The starting design is a 124-residue nanobody modelled against thioredoxin. Its CDR3 loop lies along a strand of the target, its CDR2 loop covers a largely hydrophobic patch between that strand and a helix, and CDR1 adds a hydrogen bond to the helix. All structures and binding outcomes here are predictions, unsupported by experimental affinity data.

Target sequence: MSVTELTDATFDEQISGTEGVTVVDFWAPWCGPCRMVAPVIEELAAEYAGQVHFAKVNVDENQQVAGAFGIRSIPTIGFFKDGEPIGSVVGAYPKEALQQVIEQVRTGEADAA

Starting nanobody: QVQLVESGGGLVQAGGSLTLSCVASGRTSSINAMGWFRQAPGKEREFVAAILRVGDLTNYADSVKGRFTISRDDAKNTVYLQMNSLKPEETAVYYCAASRLLWNDDNAEYYDYWGQGTQVTVSS

Structure prediction before any mutation:
Amino acid sequence: MSVTELTDATFDEQISGTEGVTVVDFWAPWCGPCRMVAPVIEELAAEYAGQVHFAKVNVDENQQVAGAFGIRSIPTIGFFKDGEPIGSVVGAYPKEALQQVIEQVRTGEADAA
Amino acid sequence: QVQLVESGGGLVQAGGSLTLSCVASGRTSSINAMGWFRQAPGKEREFVAAILRVGDLTNYADSVKGRFTISRDDAKNTVYLQMNSLKPEETAVYYCAASRLLWNDDNAEYYDYWGQGTQVTVSS
Repeated sequence: MSVTELTDATFDEQISGTEGVTVVDFWAPWCGPCRMVAPVIEELAAEYAGQVHFAKVNVDENQQVAGAFGIRSIPTIGFFKDGEPIGSVVGAYPKEALQQVIEQVRTGEADAA
Repeated sequence: QVQLVESGGGLVQAGGSLTLSCVASGRTSSINAMGWFRQAPGKEREFVAAILRVGDLTNYADSVKGRFTISRDDAKNTVYLQMNSLKPEETAVYYCAASRLLWNDDNAEYYDYWGQGTQVTVSS
């Protein structure tokens, strides 16, 4: 319910079928900083339930998805709106920093002064 | 629509410091990320650092982490790269880049606008 695991087989269908914002955690088991990001993603998923979708992709097991989005460093947090990629941030960030990005993506602020 | 102009390049001794600036003009309200790439003679362009406008989220290439600092002044539409403890292998043309989207990523394809570059030469 909170954070959906996506794979090479399910990514396109689930992302294209999702209205609104989806936040995707690109991670791998060997990645220490990814383990610090995971609980932050879980907290945000709970707080944004019903408003923003959260997912994760293990890049070791899902190289087609990782390749399609040029994932070279992890953790990478990808942002999608109505099925379209609109941004990503590379690195482990505190909850409040990620929340600021999520809010900008939610509002569609491309023309902000 | 957006122009990027780098400055601050030059000749510096190994171990020295240099600050690069990049001023954006034009439709700057559409810019959500800015960063730096560099290209040494005979090498591929490589990522150096980037910063998002939202939250000042930064990303650095491993080779510069701890020595280089990227920062921005939103009022001046300017991004800075402070380079400390410079090494001769960091001799390159440094390019400013900007994206309309929320990228602090190391993939050059994600950046919409590019400056002309400024030469940095680190002598031994």

Numbering runs sequentially along each chain and follows no antibody scheme. Residues belong to the nanobody unless marked as the target's. Each mutant is built on and compared with the baseline, the best design so far.

L57D versus the baseline: weaker predicted binding. In CDR2, L57 rests against target V89 and Y93, whereas the aspartate mutant cannot be placed on the target with confidence. A charge probably suits this nonpolar surface poorly, since it must shed water with little in return.

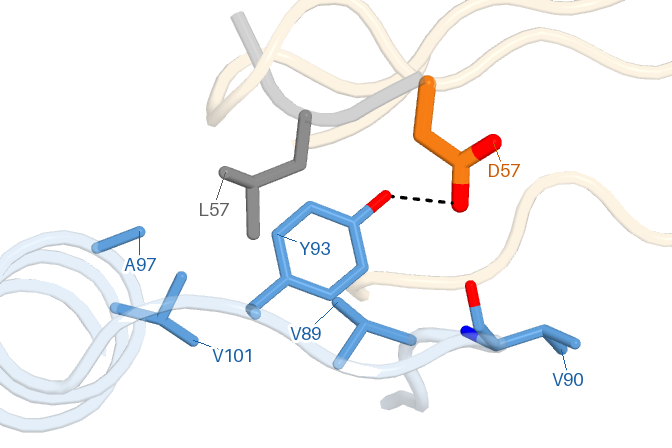
L57D near target V89, Y93 and V101, with the old side chain gray, the new one orange and target residues blue. Throughout, dashed lines are the polar contacts of just the one model drawn; some don't hold up in repeat predictions, and the text doesn't count them.

Consider V54K. It is predicted to hurt binding. V54, also in CDR2, nestles against target Q100, V101 and Q104 on the helix, and with lysine no reliable complex emerges. The long, charged side chain may be hard to accommodate where compact valine sits.

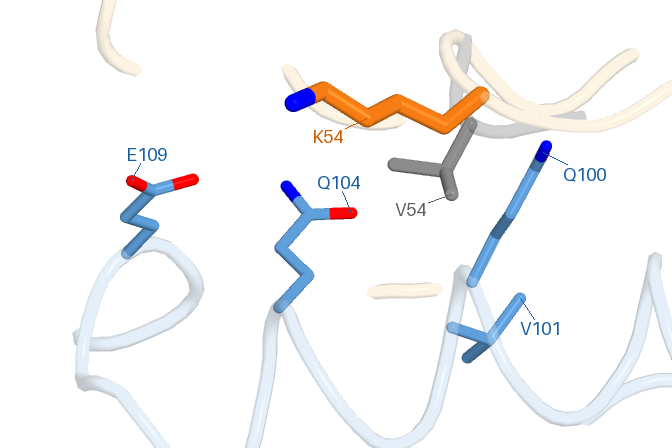
V54K beside target Q100, V101, Q104 and E109.

Against the baseline, the N32Y mutant loses on predicted affinity. N32 supplies the CDR1 hydrogen bond to target Q104. The bulkier tyrosine may disrupt it, although the mutant's placement is too uncertain to tell.

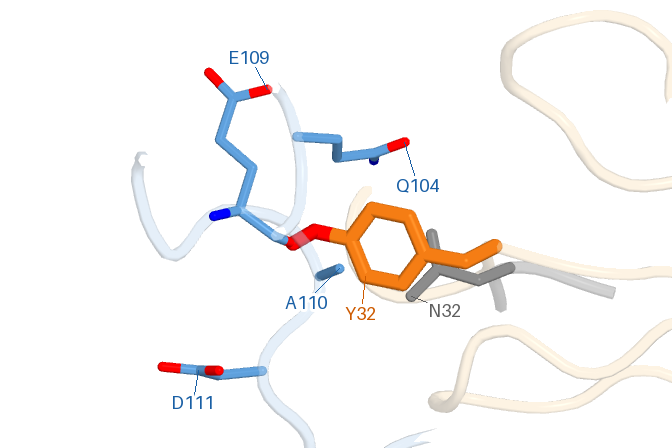
N32Y with target Q104, E109, A110 and D111.

In the N59A mutant, the modelled association is weaker than in the baseline. N59 of CDR2 leans on target V90, and trimming it to alanine plausibly removes that support. Again no dependable binding geometry results, and the starting design remains the baseline.

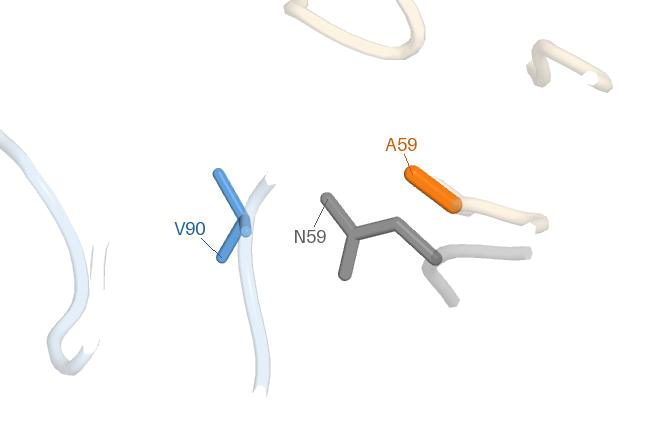
N59A next to target V90.

W103T versus the baseline: far stronger predicted binding. The CDR3 tryptophan lies across target I86, G87 and S88, whereas threonine hydrogen-bonds to both the backbone and the side chain of target S88. Neighbouring L102 also gains contact with target Q104 and A110. A small hydroxyl-bearing residue apparently complements the strand's polar groups better than a broad ring does. W103T is carried forward.

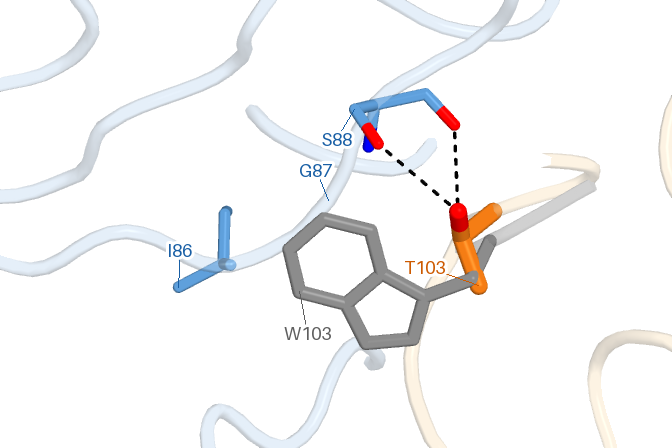
W103T along target I86, G87 and S88.

Next comes L52M+V54D. It is expected to hurt binding severely. In CDR2, methionine settles against target V89 and V101, which L52 only grazes, but aspartate gives up valine's fit on the helix and scarcely reaches target Q100. That loss is the likelier cause, though the two replacements are not separated.

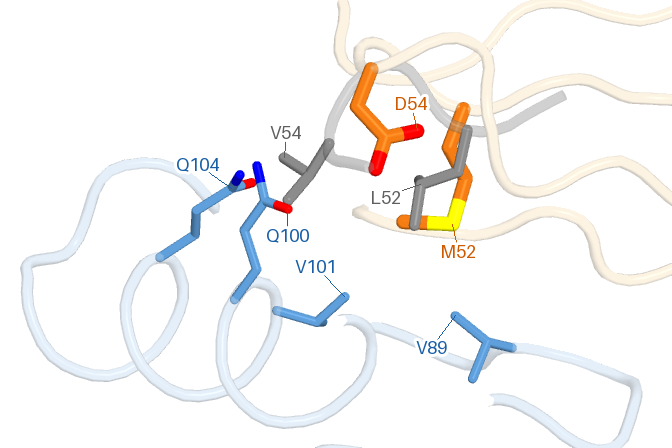
L52M+V54D among target V89, Q100, V101 and Q104.

Against the baseline, the N104Q mutant loses heavily on predicted affinity. Either CDR3 amide contacts target V89 and hydrogen-bonds to target Y93 and the backbone of target V90. With glutamine, however, the backbone bonds from position 104 to target S88 and from L102 to target I86 disappear. The extra methylene may displace the loop in this setting, at a cost that a new salt bridge from D106 to target R72 does not repay.

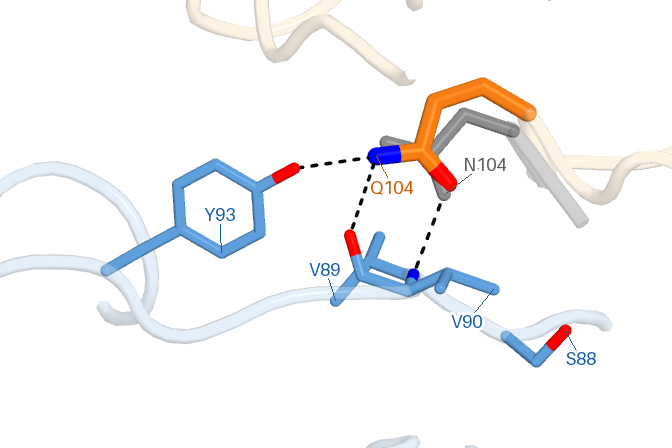
N104Q with target S88, V89, V90 and Y93.

In the V54H mutant, computed binding is weaker than in the baseline. Histidine keeps contact with target Q104 but not target Q100 or V101, although L52 and L57 gain some packing nearby. Together with the lysine and aspartate results, this suggests that the helix prefers a small hydrophobic partner here.

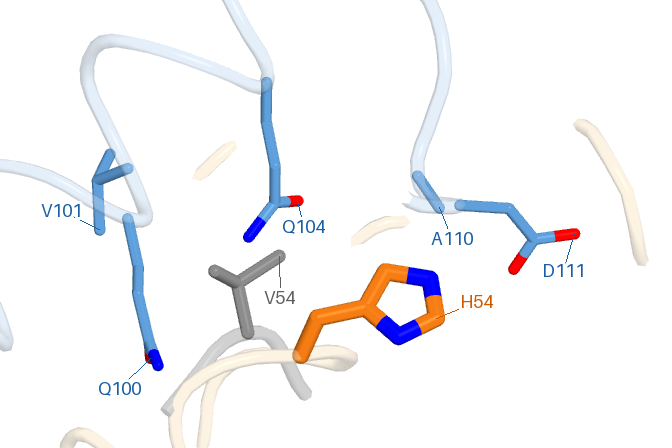
V54H facing target Q100, V101 and Q104.

L101V versus the baseline: about equivalent in predicted binding. L101 of CDR3 sits against target I86, which the shorter valine only brushes. Hydrogen bonds to target I86 and S88 are lost elsewhere, perhaps offset by new packing on target V101 and a salt bridge from D106 to target R72. Leucine is retained.

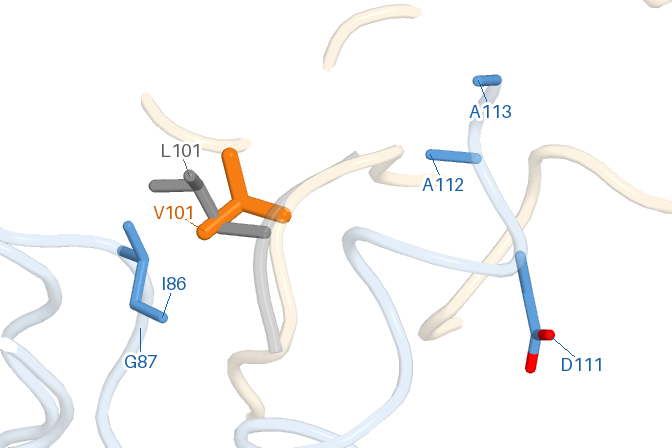
L101V near target I86, G87 and A113.

Now take N104Q+Y110R. It is predicted to help binding. This time the glutamine preserves asparagine's contacts, including the backbone bond to target S88. Further along CDR3, Y110 hydrogen-bonds to the backbone of target F69, while arginine reaches that of target G70 as well, and N107 newly engages target G70 and R72. Because N104Q alone is unfavourable, arginine appears to rescue it, possibly by steadying the loop; whether glutamine adds anything is unknown. Both replacements enter the baseline.

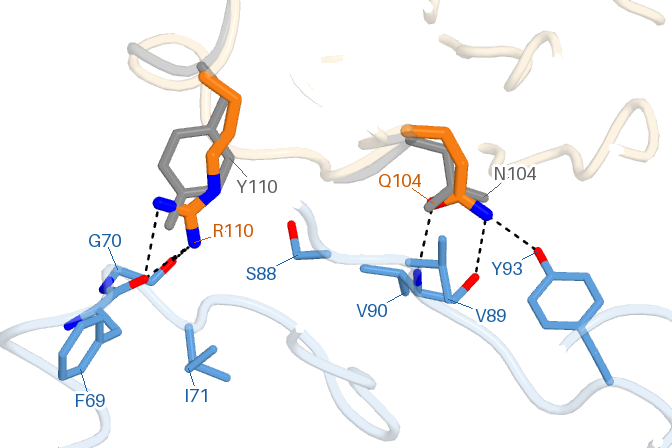
N104Q+Y110R with target F69, G70, S88, V90 and Y93.

Against the baseline, the T103Q+D105N mutant loses by a wide margin on predicted affinity. T103 and D105 both hydrogen-bond to target S88, whereas glutamine merely rests on it and asparagine hardly meets it. The backbone bond from L102 to target I86 also goes. Dismantling this polar network probably explains the decline, which cannot be assigned to either replacement alone.

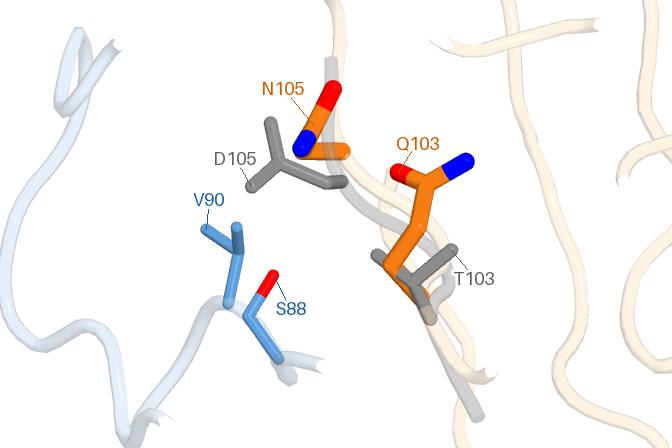
T103Q+D105N beside target S88 and V90.

In the L101A+D106S mutant, the modelled interaction is weaker than in the baseline. Alanine keeps leucine's contact with target A113 but loses target I86 and A112, and serine forfeits the hydrogen bond from D106 to target S73. Neighbouring bonds to the strand also vanish, so either shortening, or both, may loosen CDR3.

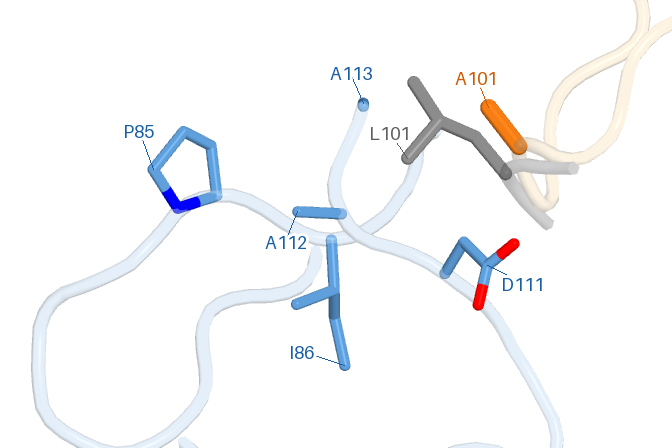
L101A, one of the paired replacements, near target I86, A112 and A113.

N107S versus the baseline: far weaker predicted binding. N107 hydrogen-bonds to the backbone of target G70 and lies against target R72, while serine bonds only to the latter. L101 and L102 also lose their hold on target I86, suggesting that asparagine's reach helps position the whole loop.

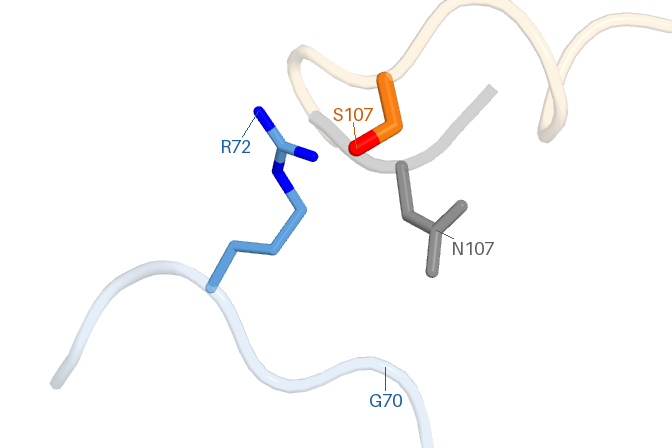
N107S with target G70 and R72.

Consider next T58I. It is expected to help binding. This CDR2 position hydrogen-bonds to target Y93 through its backbone with either side chain, so the local contacts do not explain the gain. A new bond from R110 to target S88 may reflect an indirect effect. T58I joins the baseline.

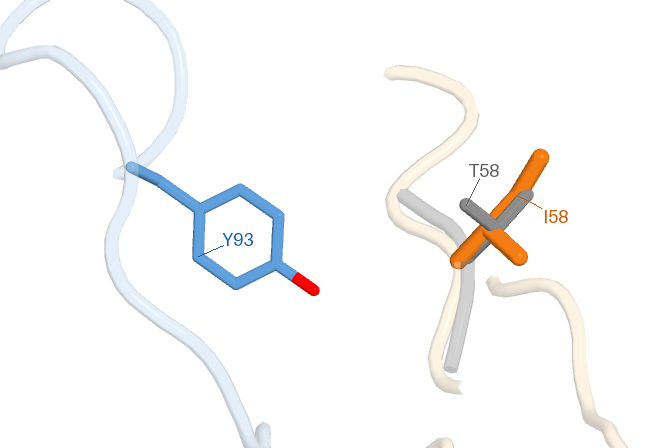
T58I next to target Y93.

Against the baseline, the T103W mutant loses on predicted affinity. The restored tryptophan spreads over target F69 and P85 through S88, but the hydrogen bonds from T103 and R110 to target S88 are lost, as is the packing of L102 on the helix. This mirrors W103T and suggests that specific polar contacts outweigh broad coverage here.

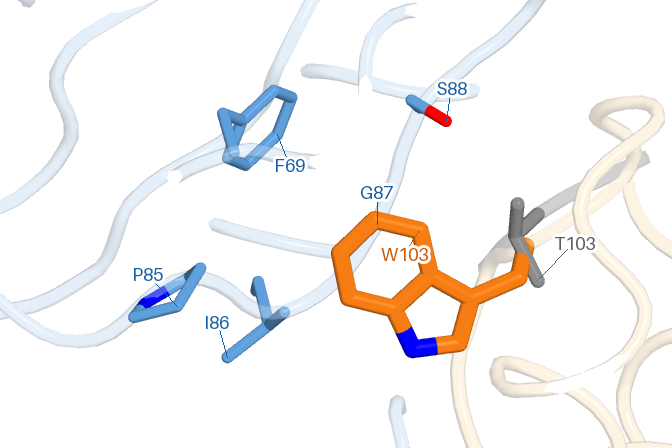
T103W across target F69, P85, I86, G87 and S88.

In the N59M+N107Q mutant, computed binding is far weaker than in the baseline. Methionine still meets target V90, and glutamine still engages target G70 and R72, so neither site offers a direct explanation. Elsewhere, L101 and L102 lose contacts with target I86. One or both longer side chains may shift the nanobody's seating.

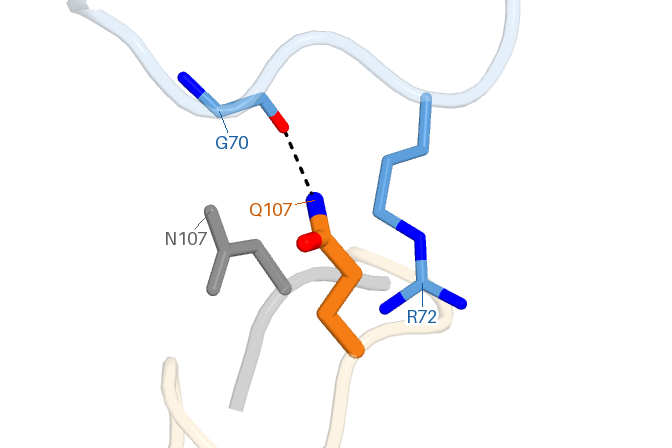
N107Q, one of the paired replacements, beside target G70 and R72.

L101G versus the baseline: roughly equivalent in predicted binding. Glycine leaves only a glancing contact with target I86 and D111, in place of leucine's packing on the former. As with valine, the leucine side chain seems dispensable, which points tentatively to D106S as the liability in L101A+D106S. The baseline is unchanged.

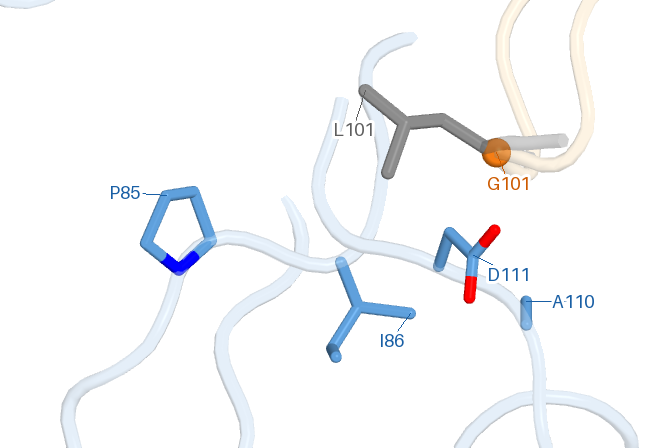
L101G near target P85, I86, A110 and D111.

The best design overall is T58I+W103T+N104Q+Y110R. Its interface is modelled with confidence, and it is predicted to bind far more strongly than the starting design.

Final nanobody: QVQLVESGGGLVQAGGSLTLSCVASGRTSSINAMGWFRQAPGKEREFVAAILRVGDLINYADSVKGRFTISRDDAKNTVYLQMNSLKPEETAVYYCAASRLLTQDDNAERYDYWGQGTQVTVSS

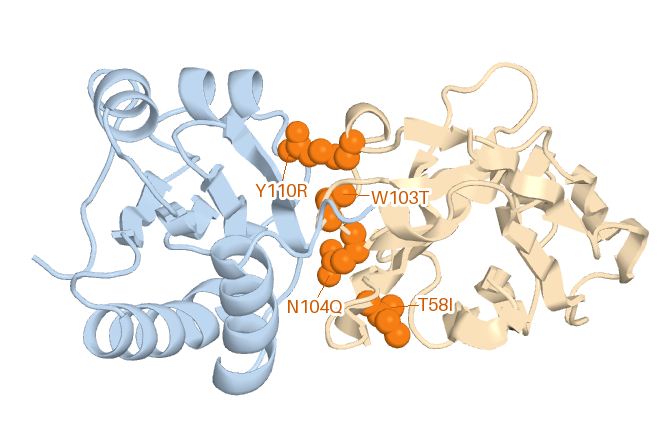
The final complex, with thioredoxin pale blue, the nanobody pale orange and the side chains that differ from the start as orange spheres.

For this target, the predictions favour a CDR3 that pairs with the strand through the backbones of positions 102 and 104 and offers short polar side chains, T103 and D105, to target S88. They also favour D106, N107 and R110 as hydrogen-bonding partners for the target segment from F69 to S73, with glutamine at 104 faring well only alongside R110. In CDR2, the preferred arrangement has compact, hydrophobic V54 on the helix, L57 on target V89 and Y93, isoleucine at 58, and N59 on target V90. Position 101 tolerates smaller residues. The changes to avoid, by these predictions, are charge at 54 or 57, bulky rings at 32, 54 or 103, and shortening at 59 or 107.